Student: The target is competence protein ComK from Haploplasma modicum, possibly just one domain of it: MEERCYISNINQPKTIKSTYDLEIYQNLNYMINSSLGSTLFLENEVISYRERILYVVDYMLKLNLSNLDAYLNSVKIIFNYKYNIPVYINDKIILISIRNIKDYNNIWINYINIEKSVSINNKTNIIFKNGEKLEINRSISYLKGQEDKIINIKNYLNKLNYW

The starting binder is a 70-residue minibinder: DDDDDDDLDDEQQRRLDIETIEQARRNARNIVRDMLETGDITPNKLRRVAALLRIAGENMVVLLERLENQ

This is the structural model for those sequences.
Amino acid sequence: MEERCYISNINQPKTIKSTYDLEIYQNLNYMINSSLGSTLFLENEVISYRERILYVVDYMLKLNLSNLDAYLNSVKIIFNYKYNIPVYINDKIILISIRNIKDYNNIWINYINIEKSVSINNKTNIIFKNGEKLEINRSISYLKGQEDKIINIKNYLNKLNYW
Amino acid sequence: DDDDDDDLDDEQQRRLDIETIEQARRNARNIVRDMLETGDITPNKLRRVAALLRIAGENMVVLLERLENQ
Repeated sequence: MEERCYISNINQPKTIKSTYDLEIYQNLNYMINSSLGSTLFLENEVISYRERILYVVDYMLKLNLSNLDAYLNSVKIIFNYKYNIPVYINDKIILISIRNIKDYNNIWINYINIEKSVSINNKTNIIFKNGEKLEINRSISYLKGQEDKIINIKNYLNKLNYW
Repeated sequence: DDDDDDDLDDEQQRRLDIETIEQARRNARNIVRDMLETGDITPNKLRRVAALLRIAGENMVVLLERLENQ
């Protein structure tokens, strides 16, 4: 038996459908696709799923009794946002995309776990609360725009709680 | 600009895909550099490096397959 290539969860993807605990994803920093599915970089572990990152986002919303299509349509109607819509799952999981959400090479980032963003050699670097760094192909201005959309979505949701 | 969805032709999209794949490789190298500079070599950091390098290689193959199927 050849075990030297076997490492914990990152080389043997599992189905996300066996997961019912949304809380584990509050530790997510970012996730990206690979040929065998998706890879989630959490604060203290790396998880691989057979499903692609877009499916994972939709699944997280389903665990919160929603779905991606309904969420995006509602945000478009309420805020008139067309592109790059942050996905507000709950107060601990707010996902922003780096590219078009249907792009295989998109990256989803948990905004809640961002400590700061800095420009290094004309490249934006996200520094997560656990110290992990991720270089991305978006400006710091893009990230500020995402924050503005998140604030608007949060304010709307807070308003609903008084109705 | 930051709220626009970029309409890229096929060549522009291909260049962006290659750059995104290369970013995974650069992110892995940055972790390696950090480990060597600080001396803080941990299983978690090694897993992240291994995953990023594997993903960069896998996604270059995905791009190759798309080009061959045009």

What does the site look like?

Tutor: All structures and binding outcomes here are computed, not measured. The binder has an acidic opening loop and two helices. The loop lies near target Y83, N100 and K149. Helix 1 runs past target R99, N105 and the strand carrying E135. Helix 2 covers target I32, T39 and F41, and reaches E132 and Y104. Each round mutates the best design so far, the template.

Student: Round 1 is N44L, in helix 2. Does predicted affinity rise or fall?

Tutor: Binder N44 rests against the target's own N44. Predicted affinity rises, and N44L enters the template. Leucine keeps that contact and adds target E45, although binder E19 loses its salt bridge to target K123. The nonpolar side chain probably fits better against this target loop.

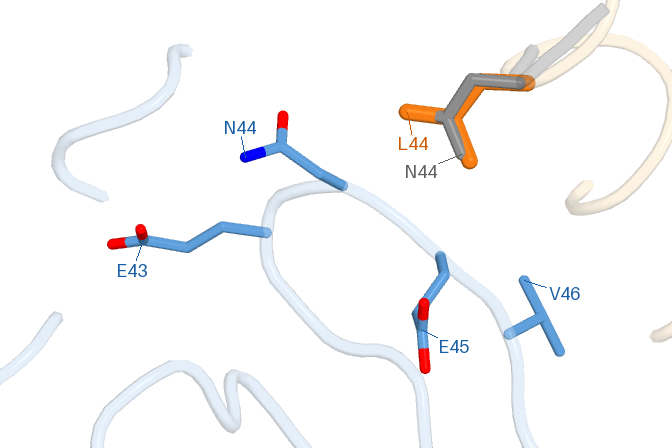
N44L beside target N44 and E45, with the old side chain gray, the new one orange and target residues blue. These views use one predicted model apiece and draw its polar contacts as dashes; some don't hold up in repeat predictions, and the text doesn't count them.

Student: Could R26F, in helix 1, cost the binder some grip?

Tutor: R26 forms a salt bridge with target E135, while sitting near the like charge of K123. Yes, the predicted grip loosens drastically, and the template stays. The variant has no reliable pose. Phenylalanine cannot pair with E135, which suggests that the salt bridge outweighs any repulsion from K123.

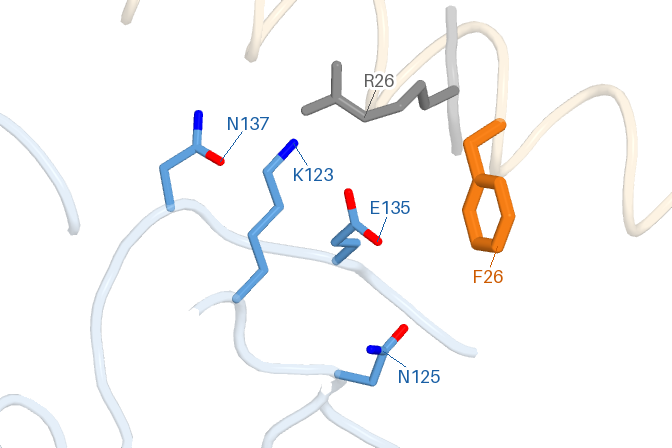
R26F with target K123 and E135.

Student: Should I expect D5Y+Q23Y+D34W to change binding?

Tutor: Loop residue D5 touches target Y83 and hydrogen-bonds to N100. In helix 1, Q23 hydrogen-bonds to target E135 and N137 and lies against I136, while D34 grazes K133. Predicted binding changes greatly for the worse, so none is kept. No trustworthy placement emerges. Aromatic rings may be too bulky here, but their effects cannot be separated.

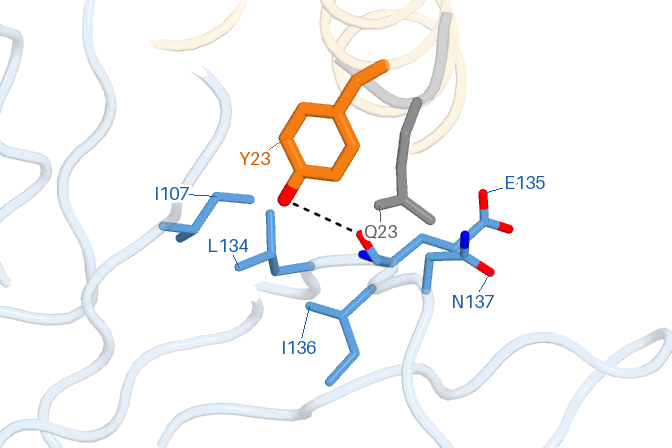
Q23Y with target E135, I136 and N137.

Student: Where does D17N+N27R+N59S land relative to the template?

Tutor: In helix 1, D17 pairs with target R99 and hydrogen-bonds to N105, and N27 bonds to the backbone of E135. In helix 2, N59 bonds to target Y104 and the backbone of N33. The prediction falls far below the template, with no dependable pose. Disturbing polar anchors on both helices at once may be too much.

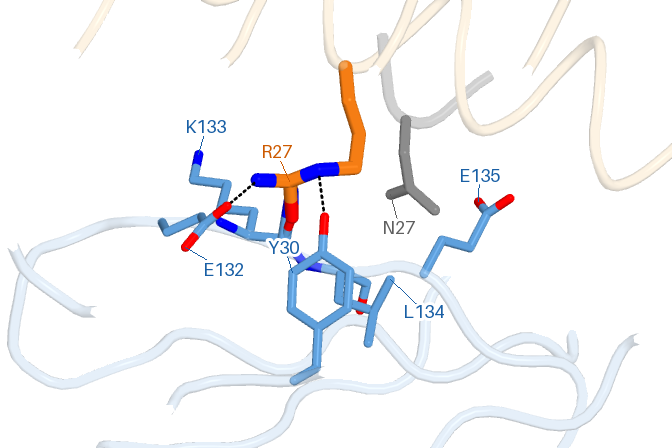
N27R with target K133, L134 and E135.

Student: Does D5P+A24K+N59D gain or lose affinity?

Tutor: D5 and N59 have the contacts just described, and A24 in helix 1 has no lasting partner. The variant gains predicted affinity and becomes the template. P5 still touches target Y83, K24 brushes I32, N33 and Y104, and D59 keeps the bond to Y104. Binder D2 now engages target Y83 and K149, while helix 1 loses bonds to R99 and D103. Proline may steady the loop, though no mutation can be credited alone.

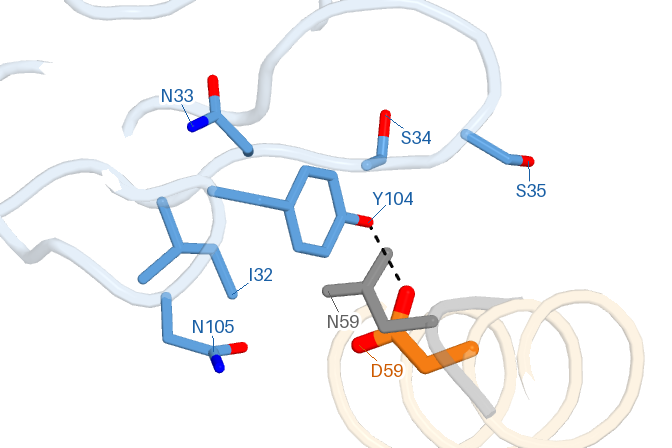
N59D with target N33, S35 and Y104.

Student: Might Q13N, in helix 1, weaken the hold?

Tutor: Q13 now only skims target D103 and N105. No, the predicted hold is about the same, and the template stays. The shorter asparagine has no steady contact, and binder P5 leaves target Y83. Glutamine was apparently contributing little.

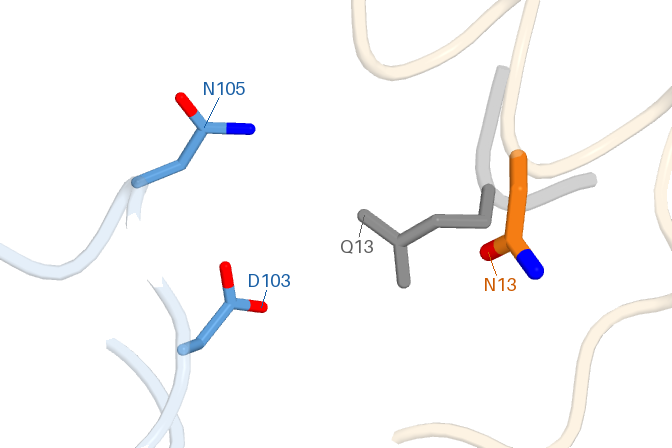
Q13N with target D103 and N105.

Student: Does L16N+Q23N+R54H leave binding intact?

Tutor: L16 in helix 1 lies on target R99, Q23 engages E135 through N137, and R54 in helix 2 touches N11. Predicted binding worsens, so these are dropped. N16 only grazes target R99 and N105, N23 bonds to E135 but loses I136 and N137, and H54 meets I10. Binder D59 also loses target Y104, and E58 its bond to S35. The thinner contact along both helices could explain the decline.

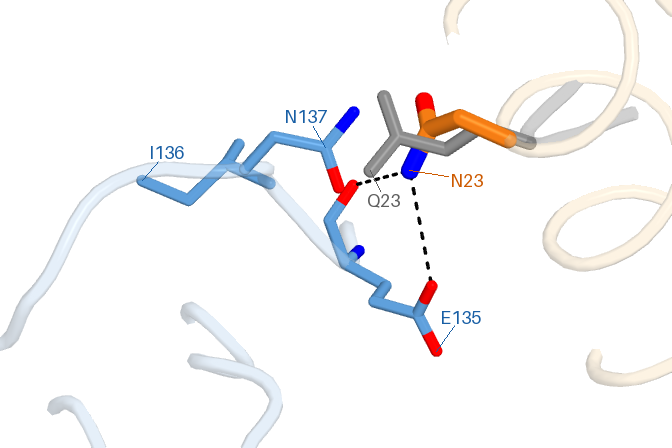
Q23N with target E135, I136 and N137.

Student: How does L8D, in the loop, compare with the template?

Tutor: L8 hardly reaches target R99. The prediction is on par, and the template stands. Aspartate finds no steady partner. Binder D34 gains a salt bridge to target K133 while D2 loses Y83 and K149, so these loop contacts seem replaceable.

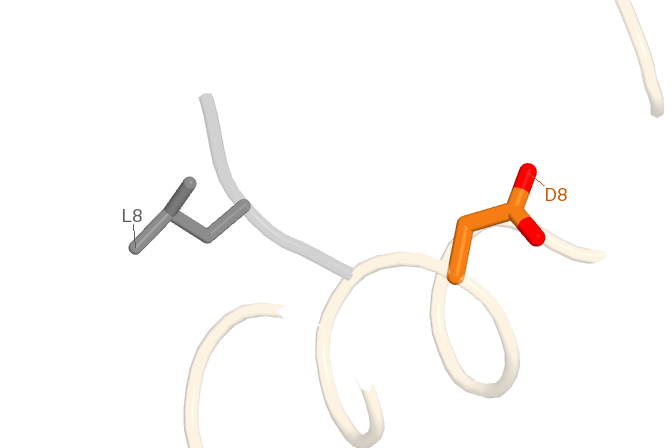
L8D, with the old binder overlaid on the new pose and no target residue near enough to draw.

Student: Tell me which way D2L+Q23Y+R54Y moves affinity.

Tutor: Loop residue D2 lies along target Y81 to Y83 and pairs with K149. Q23 bonds to target E135 and N137, and R54 touches N11. Predicted affinity drops sharply, and nothing is kept. The pose shifts: L2 merely brushes target K76, Y23 meets I107 while bonding to the E135 backbone, and Y54 covers I10 and N11. Both variants with Q23Y fare badly, hinting that the ring is too large, though it never appears alone.

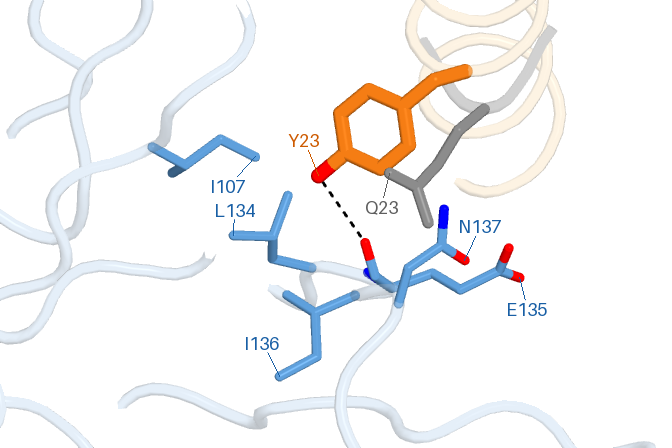
Q23Y with target I107, E135 and N137.

Student: Could L8A+D34W+I55L loosen the grip?

Tutor: L8 and D34 just brush target R99 and K133, respectively, while I55 in helix 2 sits on I32, S34 and T39. Yes, the predicted grip is much looser, and the template stays. A8 has no steady contact, W34 presses on target G131 and E132, and L55 loses T39. Isoleucine's branching may suit this patch better, but D34W, shared with round 3, is also a suspect.

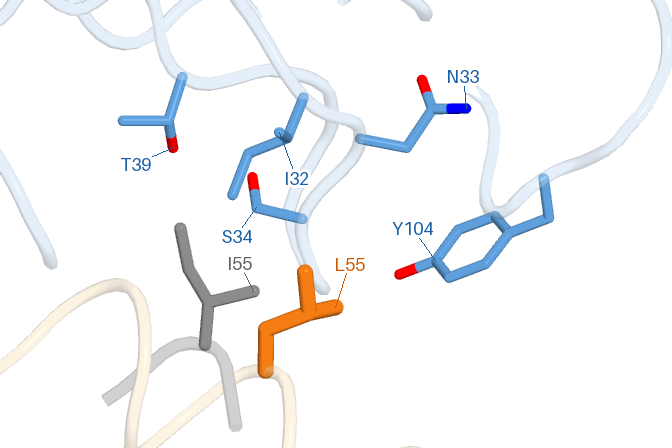
I55L with target I32, S34 and T39.

Student: Should I expect a change from L16V+Q23L+R48K?

Tutor: L16 rests on target R99, and Q23 bonds to E135 and N137. R48 in helix 2 lies on target F41, pairs with E132 and bonds to the backbones of L42 and E43. Expect a predicted change for the better, making this the template. V16 skims target R99 and N105, and L23 lies against E135 without hydrogen bonds. K48 keeps F41, L42 and the salt bridge, and adds V46. Glutamine's bonds thus seem dispensable and lysine may fit more snugly, but the credit is shared.

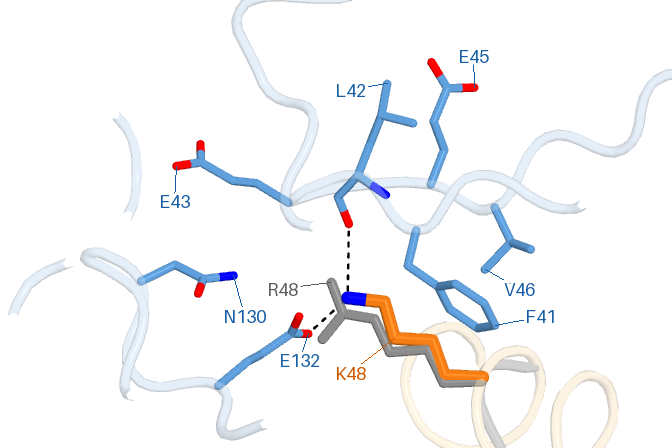
R48K with target F41, L42, V46 and E132.

Student: Where does P43A, in helix 2, land?

Tutor: P43 has no regular target contact. The prediction is level with the template, which stays. Alanine has no contact either, so this position probably matters little to the interface.

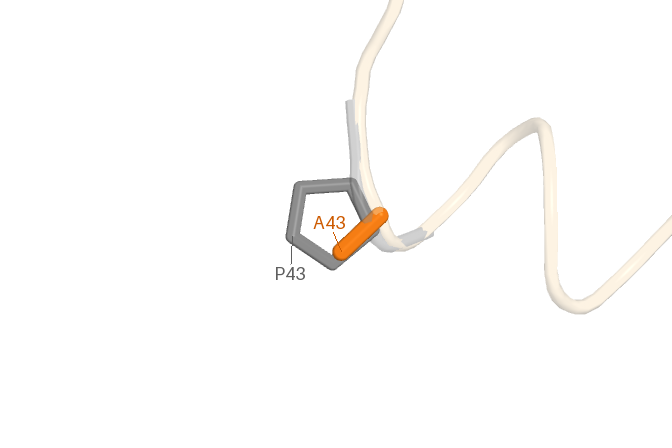
P43A, with no target residue close enough to show.

Student: Does T20G, in helix 1, gain or lose affinity?

Tutor: T20 rests on target N105. Neither: predicted affinity is about the same, and T20 stays. Glycine scarcely reaches N105, but binder V16 settles onto target R99 and N105, and L23 onto N137. These neighbours may make up for the missing side chain.

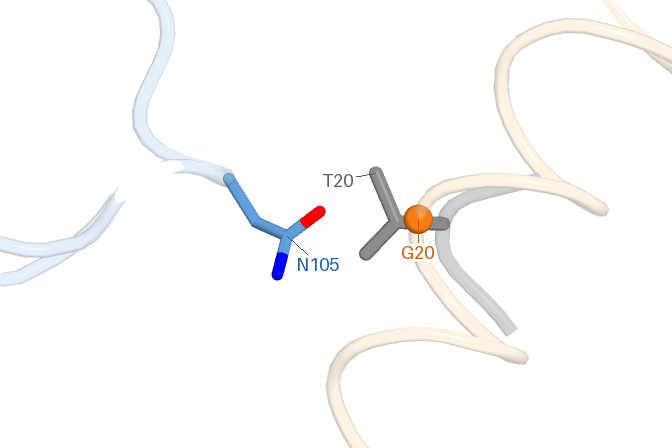
T20G with target N105.

Student: Could D2S cost any grip?

Tutor: D2 forms a salt bridge with target K149. No, the predicted grip holds, and the template is unchanged. Serine only brushes target N84 and R138. A charge pair at the end of a presumably mobile loop may be worth little.

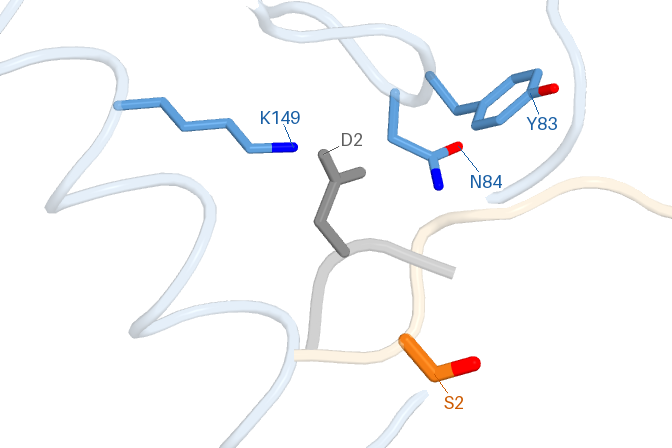
D2S with target Y83, N84 and K149.

Student: Would D10P+V61A+L64A alter binding?

Tutor: Binder D10 is in helix 1, and V61 and L64 are in helix 2, all without steady target contact. Predicted binding remains intact, and the template stays. The replacements also stay clear of the target, which likely explains the tie.

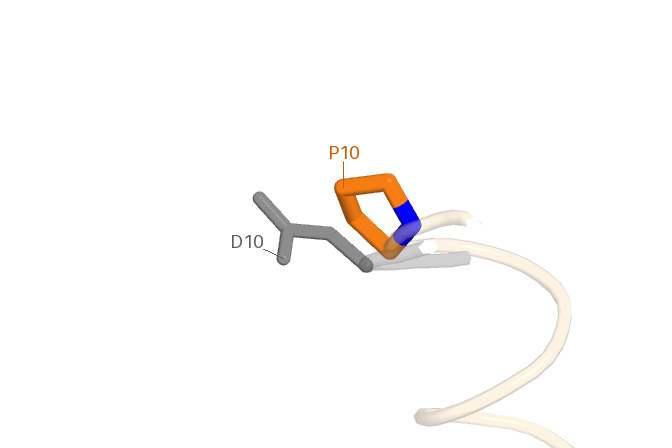
D10P, with no target residue within drawing range.

Student: Is L8W above or below the template?

Tutor: L8 still just grazes target R99. The prediction is on par, so leucine stays. Tryptophan does lie against R99, as aromatic rings often do with arginine, but extra contact in this loop apparently brings no net benefit.

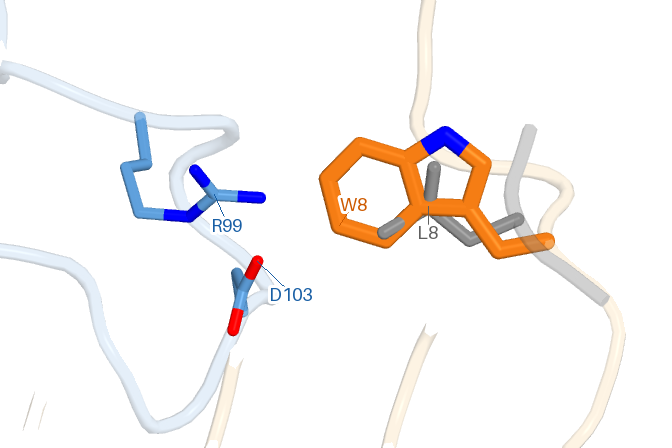
L8W with target R99 and D103.

Student: What does V16I+L44E+K48E do to affinity?

Tutor: V16 skims target R99 and N105, L44 touches N44 and E45, and K48 pairs with E132 beside F41 and V46. The variant loses predicted affinity and is set aside. I16 makes fuller contact with its partners, but E44 loses target E45. E48 bonds to target Y30 and keeps F41, yet now faces E132 with the same charge. Repulsion from this acidic patch is the likely cause, though neither glutamate is tested alone.

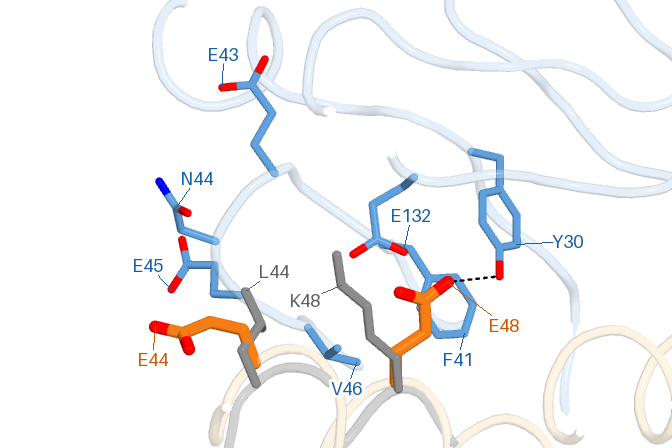
K48E and L44E with target Y30, F41, N44, E45 and E132.

Student: Might R25I, in helix 1, slacken the hold?

Tutor: R25 has no lasting target partner. No, the predicted hold is much as before, and the template stays. Isoleucine has no partner either, though binder R26 gains packing against target E135. Unlike its neighbour, this arginine seems to sit outside the interface.

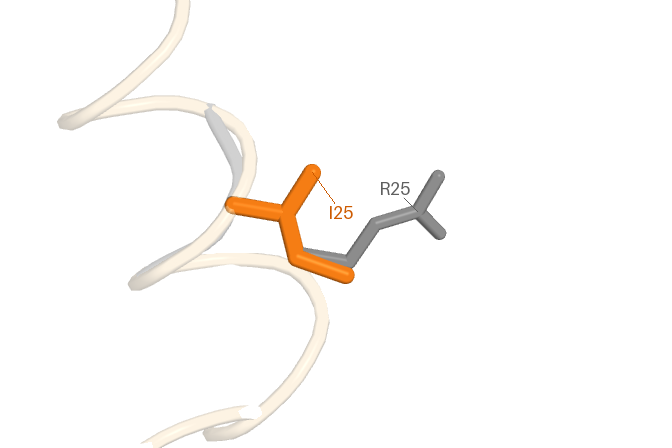
R25I, with no target residue near enough to appear.

Student: Should V32I+P43A+A50G leave binding intact or change it?

Tutor: Binder V32 in helix 1 and P43 and A50 in helix 2 all lack steady target contact. Predicted binding is left intact, and none is adopted. The new residues make no steady contact either, which probably explains it.

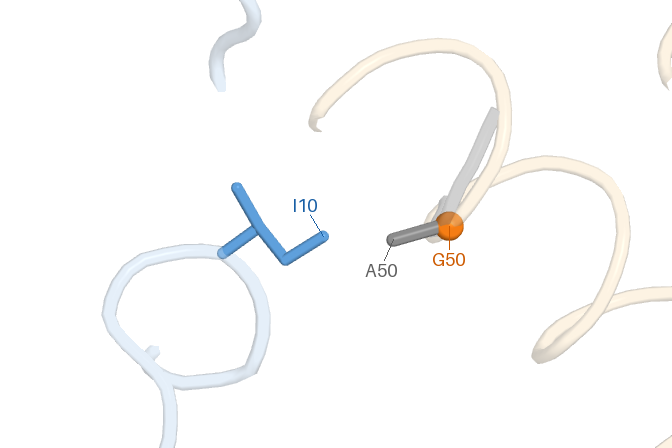
A50G with target I10.

Student: Which design comes out best overall?

Tutor: The round 11 template, carrying D5P+L16V+Q23L+A24K+N44L+R48K+N59D. It has a confidently modelled interface and is predicted to bind far better than the start: DDDDPDDLDDEQQRRVDIETIELKRRNARNIVRDMLETGDITPLKLRKVAALLRIAGEDMVVLLERLENQ

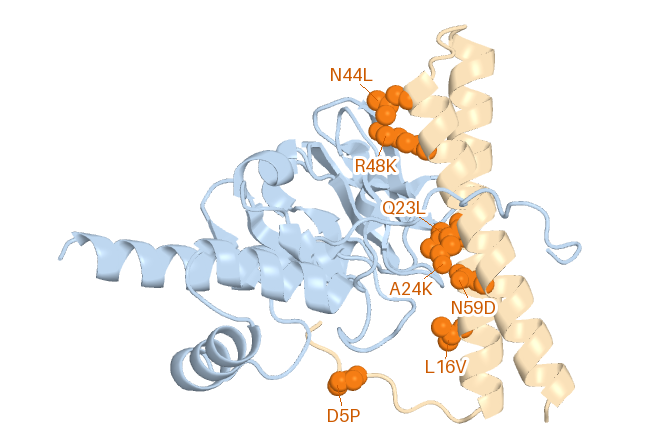
The whole final complex, with the target pale blue, the binder pale orange and side chains that differ from the start as orange spheres.

Student: So what does this target want from a binder?

Tutor: On helix 2, the predictions favor nonpolar cover for the target's strands: binder A51 and L52 on target F41, and I55 on I32, S34 and T39. Beside these, they favor leucine at binder 44 and a positive side chain at 48, facing target E132. Binder E58 and D59 supply hydrogen bonds to target S35 and Y104.

On helix 1, they favor arginine at binder 26, paired with target E135. The best design also has a medium-sized leucine at 23 against E135, N27 bonded to its backbone, and D17 bonded to target N105. Binder positions 2, 8, 13, 20, 25 and 43 tolerate the substitutions tried.

The clearest thing to avoid is replacing R26 with phenylalanine. On the weaker evidence of combined mutations, the predictions also disfavor large aromatics at binder 23 and 34, acids at 44 and 48, and changing the polar anchors at 17, 27 and 59 together.